# Swapping residues in an antibody against sorting nexin-30

The starting design is an antibody Fv modelled against a loop and neighboring helices of the PX domain of zebrafish sorting nexin-30.

Target: RDLFVTVDDPKKHVSTMETYITYRVCTKTTRTEFDLPEYSVRRRYQDFDWLRIKLEDSQPTHLIPPLPEKFVMKGVVDRFSEEFVETRRKALDKFLKRVADHPVLSFNEHFNAFLSAKDLNK

Starting design: VH: EVQLVESGAEVKKPGSSVKVSCKASGGSFDDYRISWVRQAPGQGLEWMGRINPSQGATRYAQKFQGRVTITADESTSTAYMELSSLRSEDTAVYYCARSDALGFLGKFDYWGQGTTVTVSS VL: QSALTQPASVSGSLGQSVTISCTGTSSDIGVYLGVSWYQQHPGKAPNLMIYDTNRASGVSNRFSGSKSGNTASLTISGLQAEDEADYYCSSLNTKTGEVFGGGTKLTVL

This is the structural model for those sequences.
């Protein structure tokens, strides 16, 4: 196995404009498409959704692992509770591990950028 | 506009070393990898190695491991390739080439003009 | 020492099409990794033409790239005299790093 990923350490970020959760995404790899053997970046839910969309667009003949739902419903779910955040972290971790284990998707350039880039806006 | 400008031609004796520079302009040096590719007279392209300047991370082709050193100076946006223990078969044109630091590797979208290194007695 | 195999030469007549192949292992090309193609005229630096199946900026739509299994192909349609050049493929080998094919000399008849 030459690519390992984990999603841990959820952190709440509060600003005057928004409140959101980031997760630490850690990578260990021996693959040459990466410059370093290890990476640690922080990502939020919308970054995972960005990756899912990019994988669907670039690999239309492959089944993309599902993400947990965003839960944008009429105040039914407290998306900042410890229970919600931990449930989502587990699902995001499972999503990334399934991509990392995939014989085609794990080589996708957007997945590389998701794991290694400091800023995905480029 | 992105531009890579290499140092001038060199004539070297066997056993010596050569250091070629590659100055990048027209973009953030942190966003790119710089590779070195050589071409002996009448021969094909041969990848020697690369650097990611923002991370200082290098990778060398096995053939050149131990003889090549690739460095970068972010303050001057300049990459360097030094090849030691020169032999006549090292006579070639040496190119620097840029690729994105993220995403698709092997996409060398900008190339230097090439530096001719001649190794002769 | 090339890890990617290209024919040494190909030829075609003006206005016709020609295809140049680039074959590697699953560690080089495969269905997951793309191949880039470069055109090099005598005395000049290589020019990026194709990355994976996309044309680089400013490249004529007469140039197209495709891949199947461990083989990538560059197709040049409507051959013109200026297409006469050397063509190289390149890819990433996920274990050893970046590699170039041996090059193909295109002659336009």
């Amino acid at each position: 196995r030459d690519l390992f990923v984990t999603v841990d350490d959820p952190k709440k970020h509060v600003s005057t404009m928004e409140t959101y959760i980031t997760y630490r995404v850690c990578t260990k790899t021996t693959r040459t498409e990466f410059d370093l053997p290890e990476y640690s970046v922080r990502r939020r839910y919308q970054d995972f959704d960005w990756l899912r969309i990019k994988l669907e667009d670039s690999q239309p003949t492959h089944l993309i692992p599902p993400l947990p739902e965003k839960f944008v419903m009429k105040g039914v779910v407290d998306r900042f509770s410890e229970e919600f955040v931990e449930t989502r972290r587990k699902a995001l971790d499972k999503f990334l591990k399934r991509v990392a284990d995939h014989p085609v998707l794990s080589f996708n350039e957007h997945f590389n950028a998701f794991l290694s880039a400091k800023d995905l806006n480029k | 506009e992105v531009q890579l400008v290499e140092s001038g031609a060199e004539v070297k004796k066997p056993g010596s070393s050569v250091k070629v520079s590659c100055k990048a302009s027209g973009g953030s040096f942190d966003d790119y990898r710089i590779s070195w590719v050589r071409q002996a007279p009448g021969q094909g392209l041969e990848w020697m190695g690369r650097i990611n300047p923002s991370q200082g991370a290098t990778r060398y082709a096995q053939k050149f491991q131990g003889r090549v050193t690739i460095t970068a100076d972010e303050s001057t946006s300049t990459a360097y390739m030094e090849l030691s223990s020169l032999r006549s078969e090292d006579t070639a044109v040496y190119y620097c080439a840029r690729s994105d630091a993220l995403g698709f590797l092997g996409k060398f979208d900008y190339w230097g003009q090439g530096t001719t290194v001649t190794v002769s007695s | 020492q090339s890890a990617l195999t290209q024919p040494a030469s190909v030829s075609g007549s003006l206005g016709q099409s020609v295809t140049i192949s680039c074959t590697g292992t699953s560690s080089d090309i495969g269905v997951y990794l793309g191949v880039s193609w470069y055109q090099q005229h005598p005395g000049k630096a290589p020019n990026l033409m194709i990355y994976d199946t996309n044309r680089a900026s400013g490249v004529s739509n007469r140039f197209s790239g495709s891949k199947s299994g461990n083989t990538a192909s560059l197709t040049i349609s409507g051959l013109q005299a200026e297409d006469e050049a050397d063509y190289y493929c390149s890819s990433l080998n996920t274990k050893t790093g970046e590699v170039f094919g041996g090059g193909t000399k295109l002659t336009v008849l």

All structures and outcomes here are computed, and none is confirmed by experiment. Numbering is sequential along each chain. Binder residues are labelled heavy or light; all others belong to the target.

Heavy Arg33 and heavy Arg50 form salt bridges with target Asp35, and heavy Asn52 hydrogen-bonds to it. Next door, heavy Gln55 and heavy Ala57 rest against Leu36. Light Asn93 and light Thr94 hold Thr32 through their backbones. On the helices, light Tyr32 covers Val104 and Phe107, while heavy CDR3 reaches Glu109 and Ala117. This design is the first incumbent, the best so far.

## Heavy Phe104 to His, light Thr94 to Asn

Here heavy Phe104 to His and light Thr94 to Asn keep predicted binding steady. The histidine loses a backbone hydrogen bond to Glu109. The asparagine preserves the bonds to Thr32, plausibly because they use the binder's main chain.

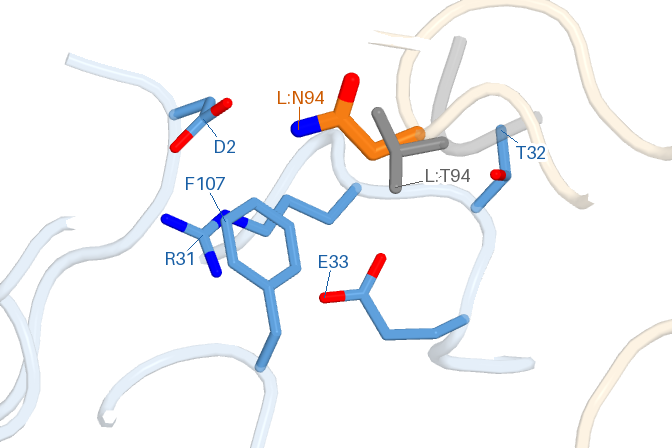
Light Thr94 to Asn near target Thr32 and Phe107, with the old side chain gray, the new orange and target residues blue. Only one of the repeated predictions is pictured each time, with dashes for its possible hydrogen bonds; only those that persist from model to model count as bonds in the text.

## Heavy Gly103 to Lys, light Thr96 to Ser

The mutant bearing heavy Gly103 to Lys and light Thr96 to Ser is predicted to perform like the incumbent. Lysine lies against Glu109, which glycine only grazed, but neighboring leucines lose contacts, perhaps cancelling the gain. Light position 96 still just brushes Thr32.

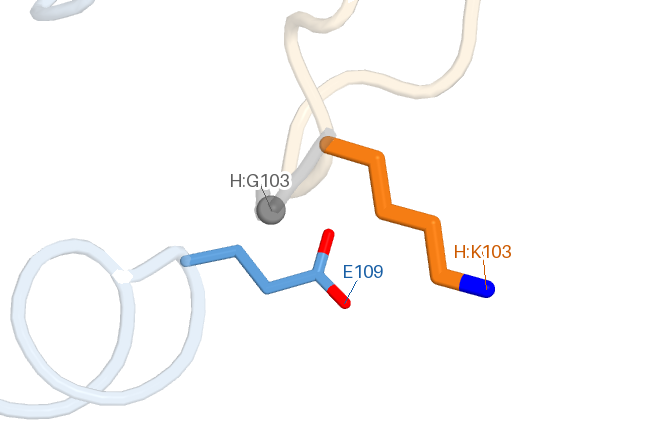
Heavy Gly103 to Lys beside target Glu109.

## Heavy Ser28 to Asn, heavy Gln55 to Glu

Swap heavy Ser28 to Asn and heavy Gln55 to Glu, and modelled binding ends up much like the incumbent's. Glutamate gives up packing against Leu36 for a salt bridge with Lys118, apparently an even trade. Heavy position 28 stays off the interface.

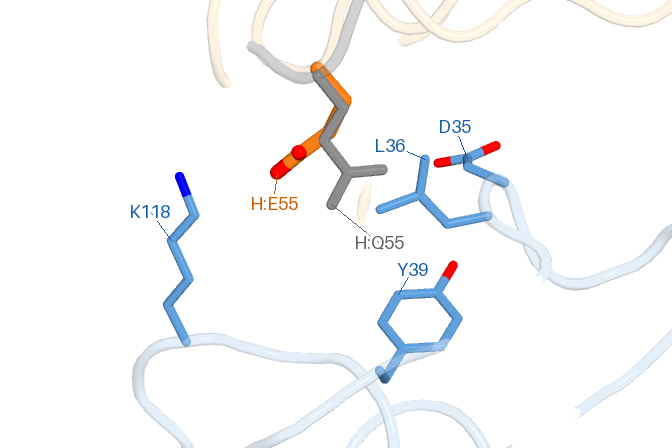
Heavy Gln55 to Glu with target Leu36 and Lys118.

## Heavy Gln55 to Ile, light Lys95 to Thr, light Gly97 to Tyr

Combining heavy Gln55 to Ile, light Lys95 to Thr and light Gly97 to Tyr is neutral for predicted affinity. Isoleucine keeps the Leu36 contact, threonine skims Thr32 as lysine did, and tyrosine adds packing against Thr32 without evident benefit.

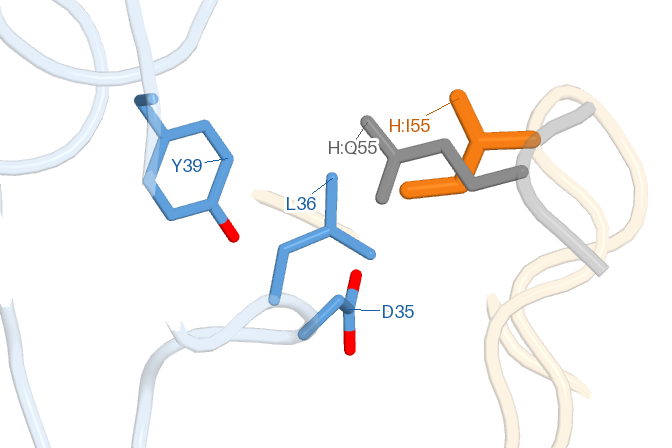
Heavy Gln55 to Ile near target Asp35, Leu36 and Tyr39.

## Heavy Leu102 to Met, heavy Gly103 to Asn, light Asn93 to Thr

With heavy Leu102 to Met, heavy Gly103 to Asn and light Asn93 to Thr introduced, computed affinity falls. Each meets its partner as before (Ala117, Glu109 and Thr32, respectively), so these contacts do not explain the drop. Packing shifts elsewhere, and light Tyr32 leaves Phe107.

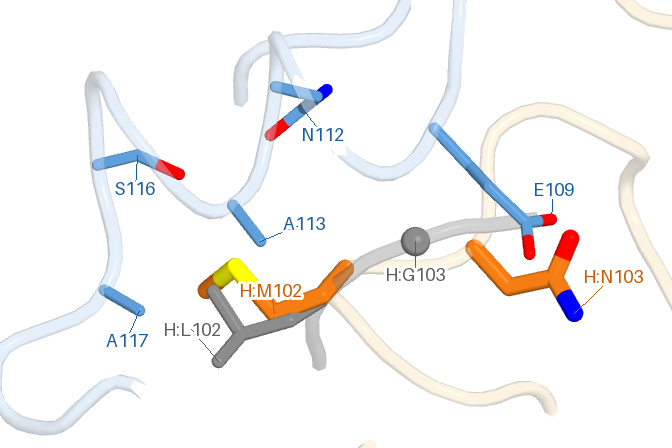
Heavy Leu102 to Met and heavy Gly103 to Asn near target Glu109 and Ala117.

## Heavy Arg33 to Asn, heavy Asn52 to Pro, heavy Ala57 to Met

Here heavy Arg33 to Asn, heavy Asn52 to Pro and heavy Ala57 to Met lower predicted binding sharply. The mutant cannot be placed reliably, so its contacts are unknown. All three original residues touch Asp35; removing a positive charge and a hydrogen-bond donor probably undermines that site, though no swap is isolated.

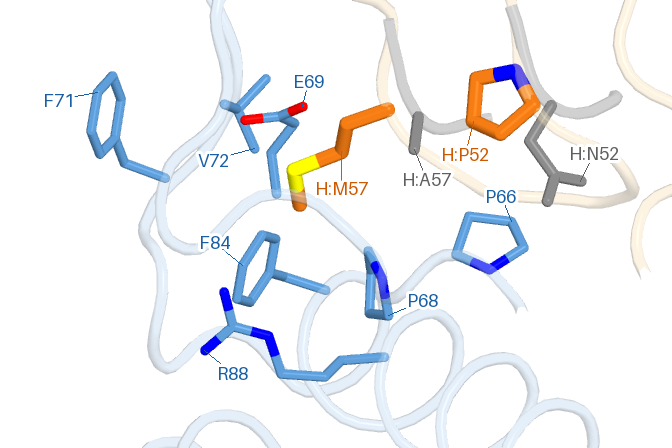
Heavy Ala57 to Met and heavy Asn52 to Pro, with the old binder laid onto the new pose near target Pro68, Phe71 and Phe84.

## Heavy Phe104 to Glu, light Tyr32 to Gly, light Thr94 to Ser

The mutant bearing heavy Phe104 to Glu, light Tyr32 to Gly and light Thr94 to Ser is expected to match the incumbent. Glutamate brings like charge near Glu109, and glycine largely releases Val104 and Phe107. New packing may compensate: serine meets Arg31, and light Val31 reaches Pro103 and Val104.

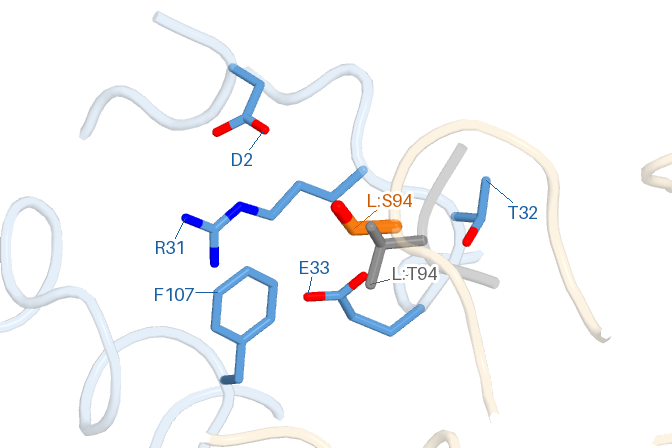
Light Thr94 to Ser near target Arg31, Thr32 and Phe107.

## Heavy Gln55 to Leu, heavy Phe104 to Gly

Swap heavy Gln55 to Leu and heavy Phe104 to Gly, and the mutant ends up a far stronger predicted binder and the new incumbent. Leucine replaces a polar amide against Leu36 with a matching hydrophobic surface. Glycine removes a bulky ring, the backbone bond to Glu109 goes, and heavy Arg50 gains a hydrogen bond to the Phe34 backbone. Either swap could be responsible. If it is leucine, shape probably matters, since the isoleucine mutant brought no gain.

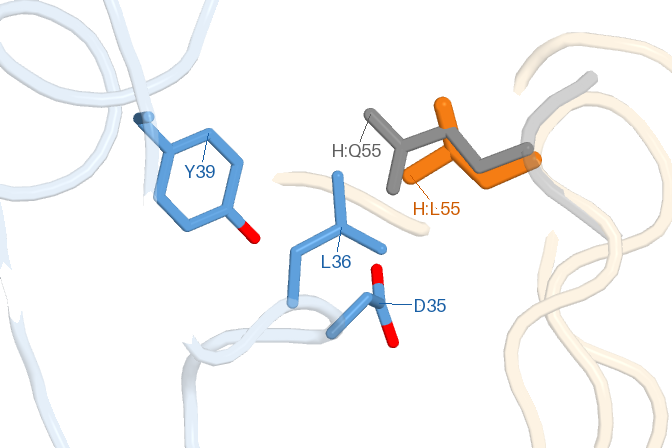
Heavy Gln55 to Leu near target Asp35, Leu36 and Tyr39.

## Heavy Leu102 to Gly, light Thr94 to Ser

Pairing heavy Leu102 to Gly with light Thr94 to Ser is neutral for modelled affinity. The Ala117 contact disappears, perhaps offset by a main-chain hydrogen bond between heavy Gly103 and Glu33. Serine still holds Thr32 and Phe107.

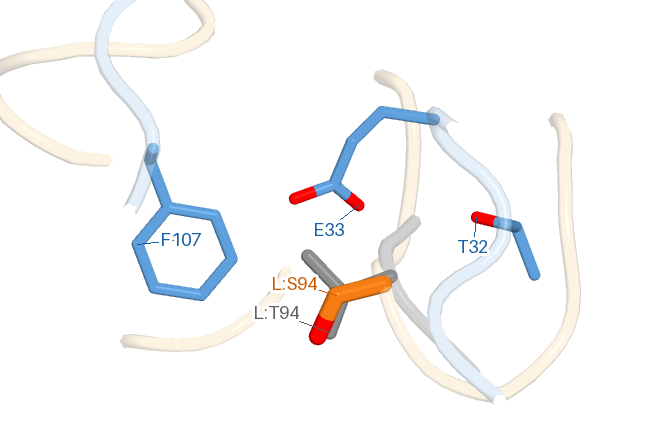
Light Thr94 to Ser with target Thr32, Glu33 and Phe107.

## Heavy Arg59 to Ser, heavy Gly104 to His, light Val31 to Ile

With heavy Arg59 to Ser, heavy Gly104 to His and light Val31 to Ile introduced, predicted affinity holds steady. Serine loses arginine's contacts with Thr32 and Phe34, and isoleucine cedes Phe107 to light Tyr32. Histidine only grazes Glu109, and its acceptance suggests glycine is not essential there.

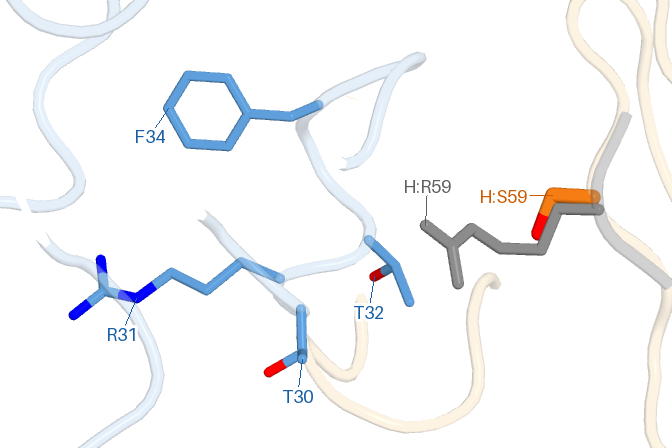
Heavy Arg59 to Ser near target Thr32 and Phe34.

## Heavy Gly104 to Asp, light Val31 to Ala, light Tyr32 to Gly

Here heavy Gly104 to Asp, light Val31 to Ala and light Tyr32 to Gly leave computed binding about level. Aspartate's backbone bonds to Glu109, possibly balancing their repulsion. Alanine retains Phe107, and the tyrosine's lost contact with target Val104 seems dispensable.

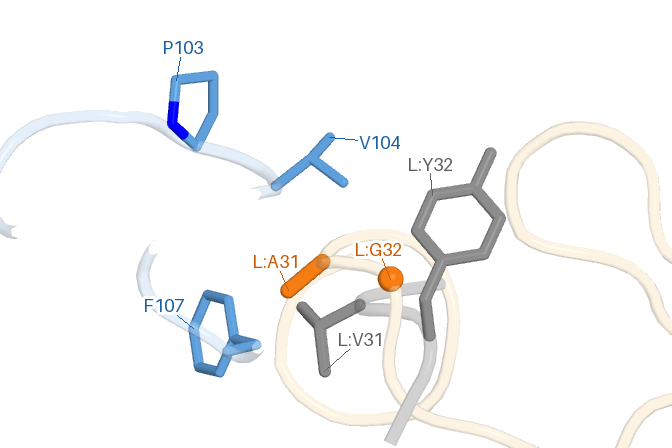
Light Val31 to Ala and light Tyr32 to Gly near target Val104 and Phe107.

## Heavy Leu55 to Asn, heavy Arg59 to Ser, light Lys95 to Tyr

The mutant bearing heavy Leu55 to Asn, heavy Arg59 to Ser and light Lys95 to Tyr is predicted to fall far short of the incumbent. The pose shifts, and hydrogen bonds to the Glu33 and Phe34 backbones vanish. Serine again loses contact but was tolerated earlier, and tyrosine only brushes Asp2 and Thr32. Polar asparagine against Leu36 is therefore the likeliest cause, though the swaps may act together.

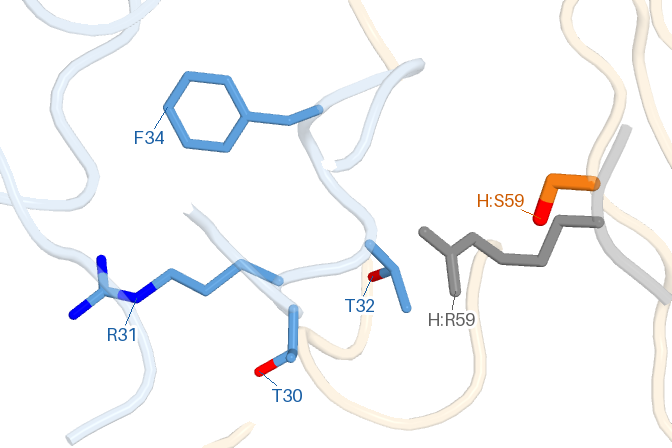
Heavy Arg59 to Ser with target Arg31, Thr32 and Phe34.

## Heavy Asp30 to Asn, heavy Gly103 to Tyr, light Glu98 to Gln

Swap heavy Asp30 to Asn, heavy Gly103 to Tyr and light Glu98 to Gln, and predicted binding ends up slightly stronger; all three carry forward. Where glycine hardly reached the helix, tyrosine spreads across Glu109, His110 and Ala113 and hydrogen-bonds to His110. The other swaps make no lasting contact, but removing negative charge might help against this acidic site.

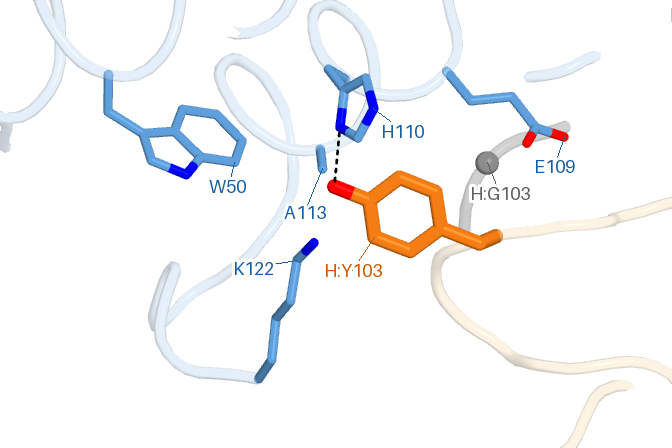
Heavy Gly103 to Tyr near target Glu109, His110 and Ala113.

## Heavy Ser28 to Asn, light Thr94 to Ser

Pairing heavy Ser28 to Asn with light Thr94 to Ser is neutral for expected affinity. Heavy position 28 remains out of contact. The new serine trades packing against Glu33 for Arg31 and keeps its backbone bonds to Thr32.

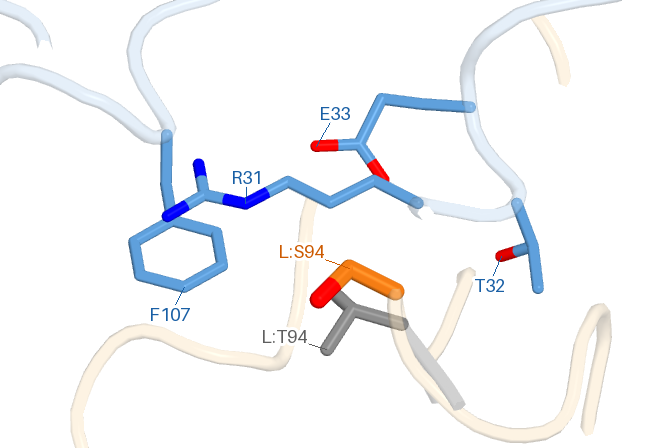
Light Thr94 to Ser beside target Arg31, Thr32 and Glu33.

## Heavy Gly104 to Gln, light Tyr32 to Gly, light Thr94 to Ser

With heavy Gly104 to Gln, light Tyr32 to Gly and light Thr94 to Ser introduced, predicted affinity rises slightly, making this the incumbent. Glutamine keeps the backbone bond to Glu109 that glycine had regained, the removed tyrosine was already out of contact, and serine again meets Arg31. Heavy Arg33 recovers a bond to the Glu33 backbone, while heavy Tyr103 loses its bond to His110. These exchanges do not clearly explain the gain.

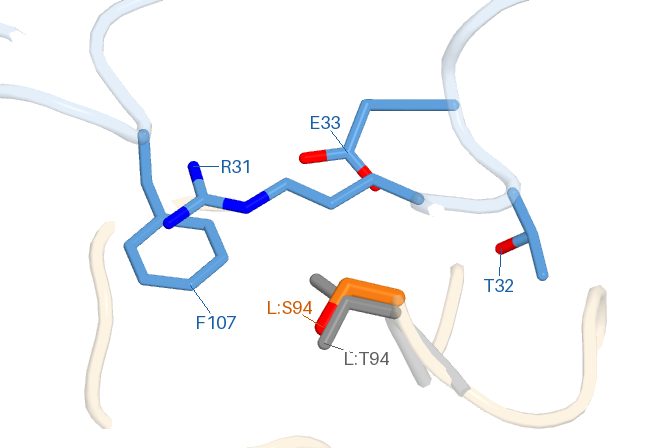
Light Thr94 to Ser among target Arg31, Thr32, Glu33 and Phe107.

## What the target wants from a binder

This last mutant is the best overall, with a confidently modelled interface and far better predicted binding than the start. It carries heavy Asn30, heavy Leu55, heavy Tyr103, heavy Gln104, light Gly32, light Ser94 and light Gln98.

Final design: VH: EVQLVESGAEVKKPGSSVKVSCKASGGSFNDYRISWVRQAPGQGLEWMGRINPSLGATRYAQKFQGRVTITADESTSTAYMELSSLRSEDTAVYYCARSDALYQLGKFDYWGQGTTVTVSS VL: QSALTQPASVSGSLGQSVTISCTGTSSDIGVGLGVSWYQQHPGKAPNLMIYDTNRASGVSNRFSGSKSGNTASLTISGLQAEDEADYYCSSLNSKTGQVFGGGTKLTVL

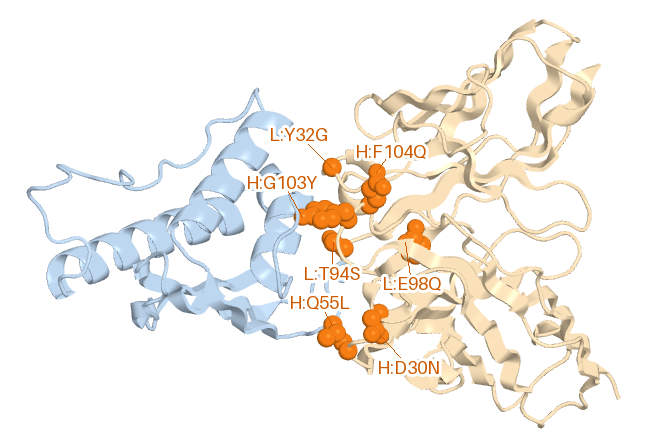
The final complex, with the target pale blue, the binder pale orange and side chains that differ from the start as orange spheres.

The predictions favor a polar grip on the target loop from Thr32 to Asp35: arginines at heavy 33 and 50, a hydrogen-bonding asparagine at heavy 52, and backbone bonds from light 93 and 94, the latter accepting several small polar side chains. Around this core they favor leucine at heavy 55 against Leu36 and tyrosine at heavy 103 across the helix, although each arrived with other swaps.

Heavy 104 and light 32 tolerate very different side chains and need no aromatic ring. The predictions argue against dismantling the group around Asp35 and, more tentatively, against a short polar residue at heavy 55 or the combination of heavy Met102, heavy Asn103 and light Thr93.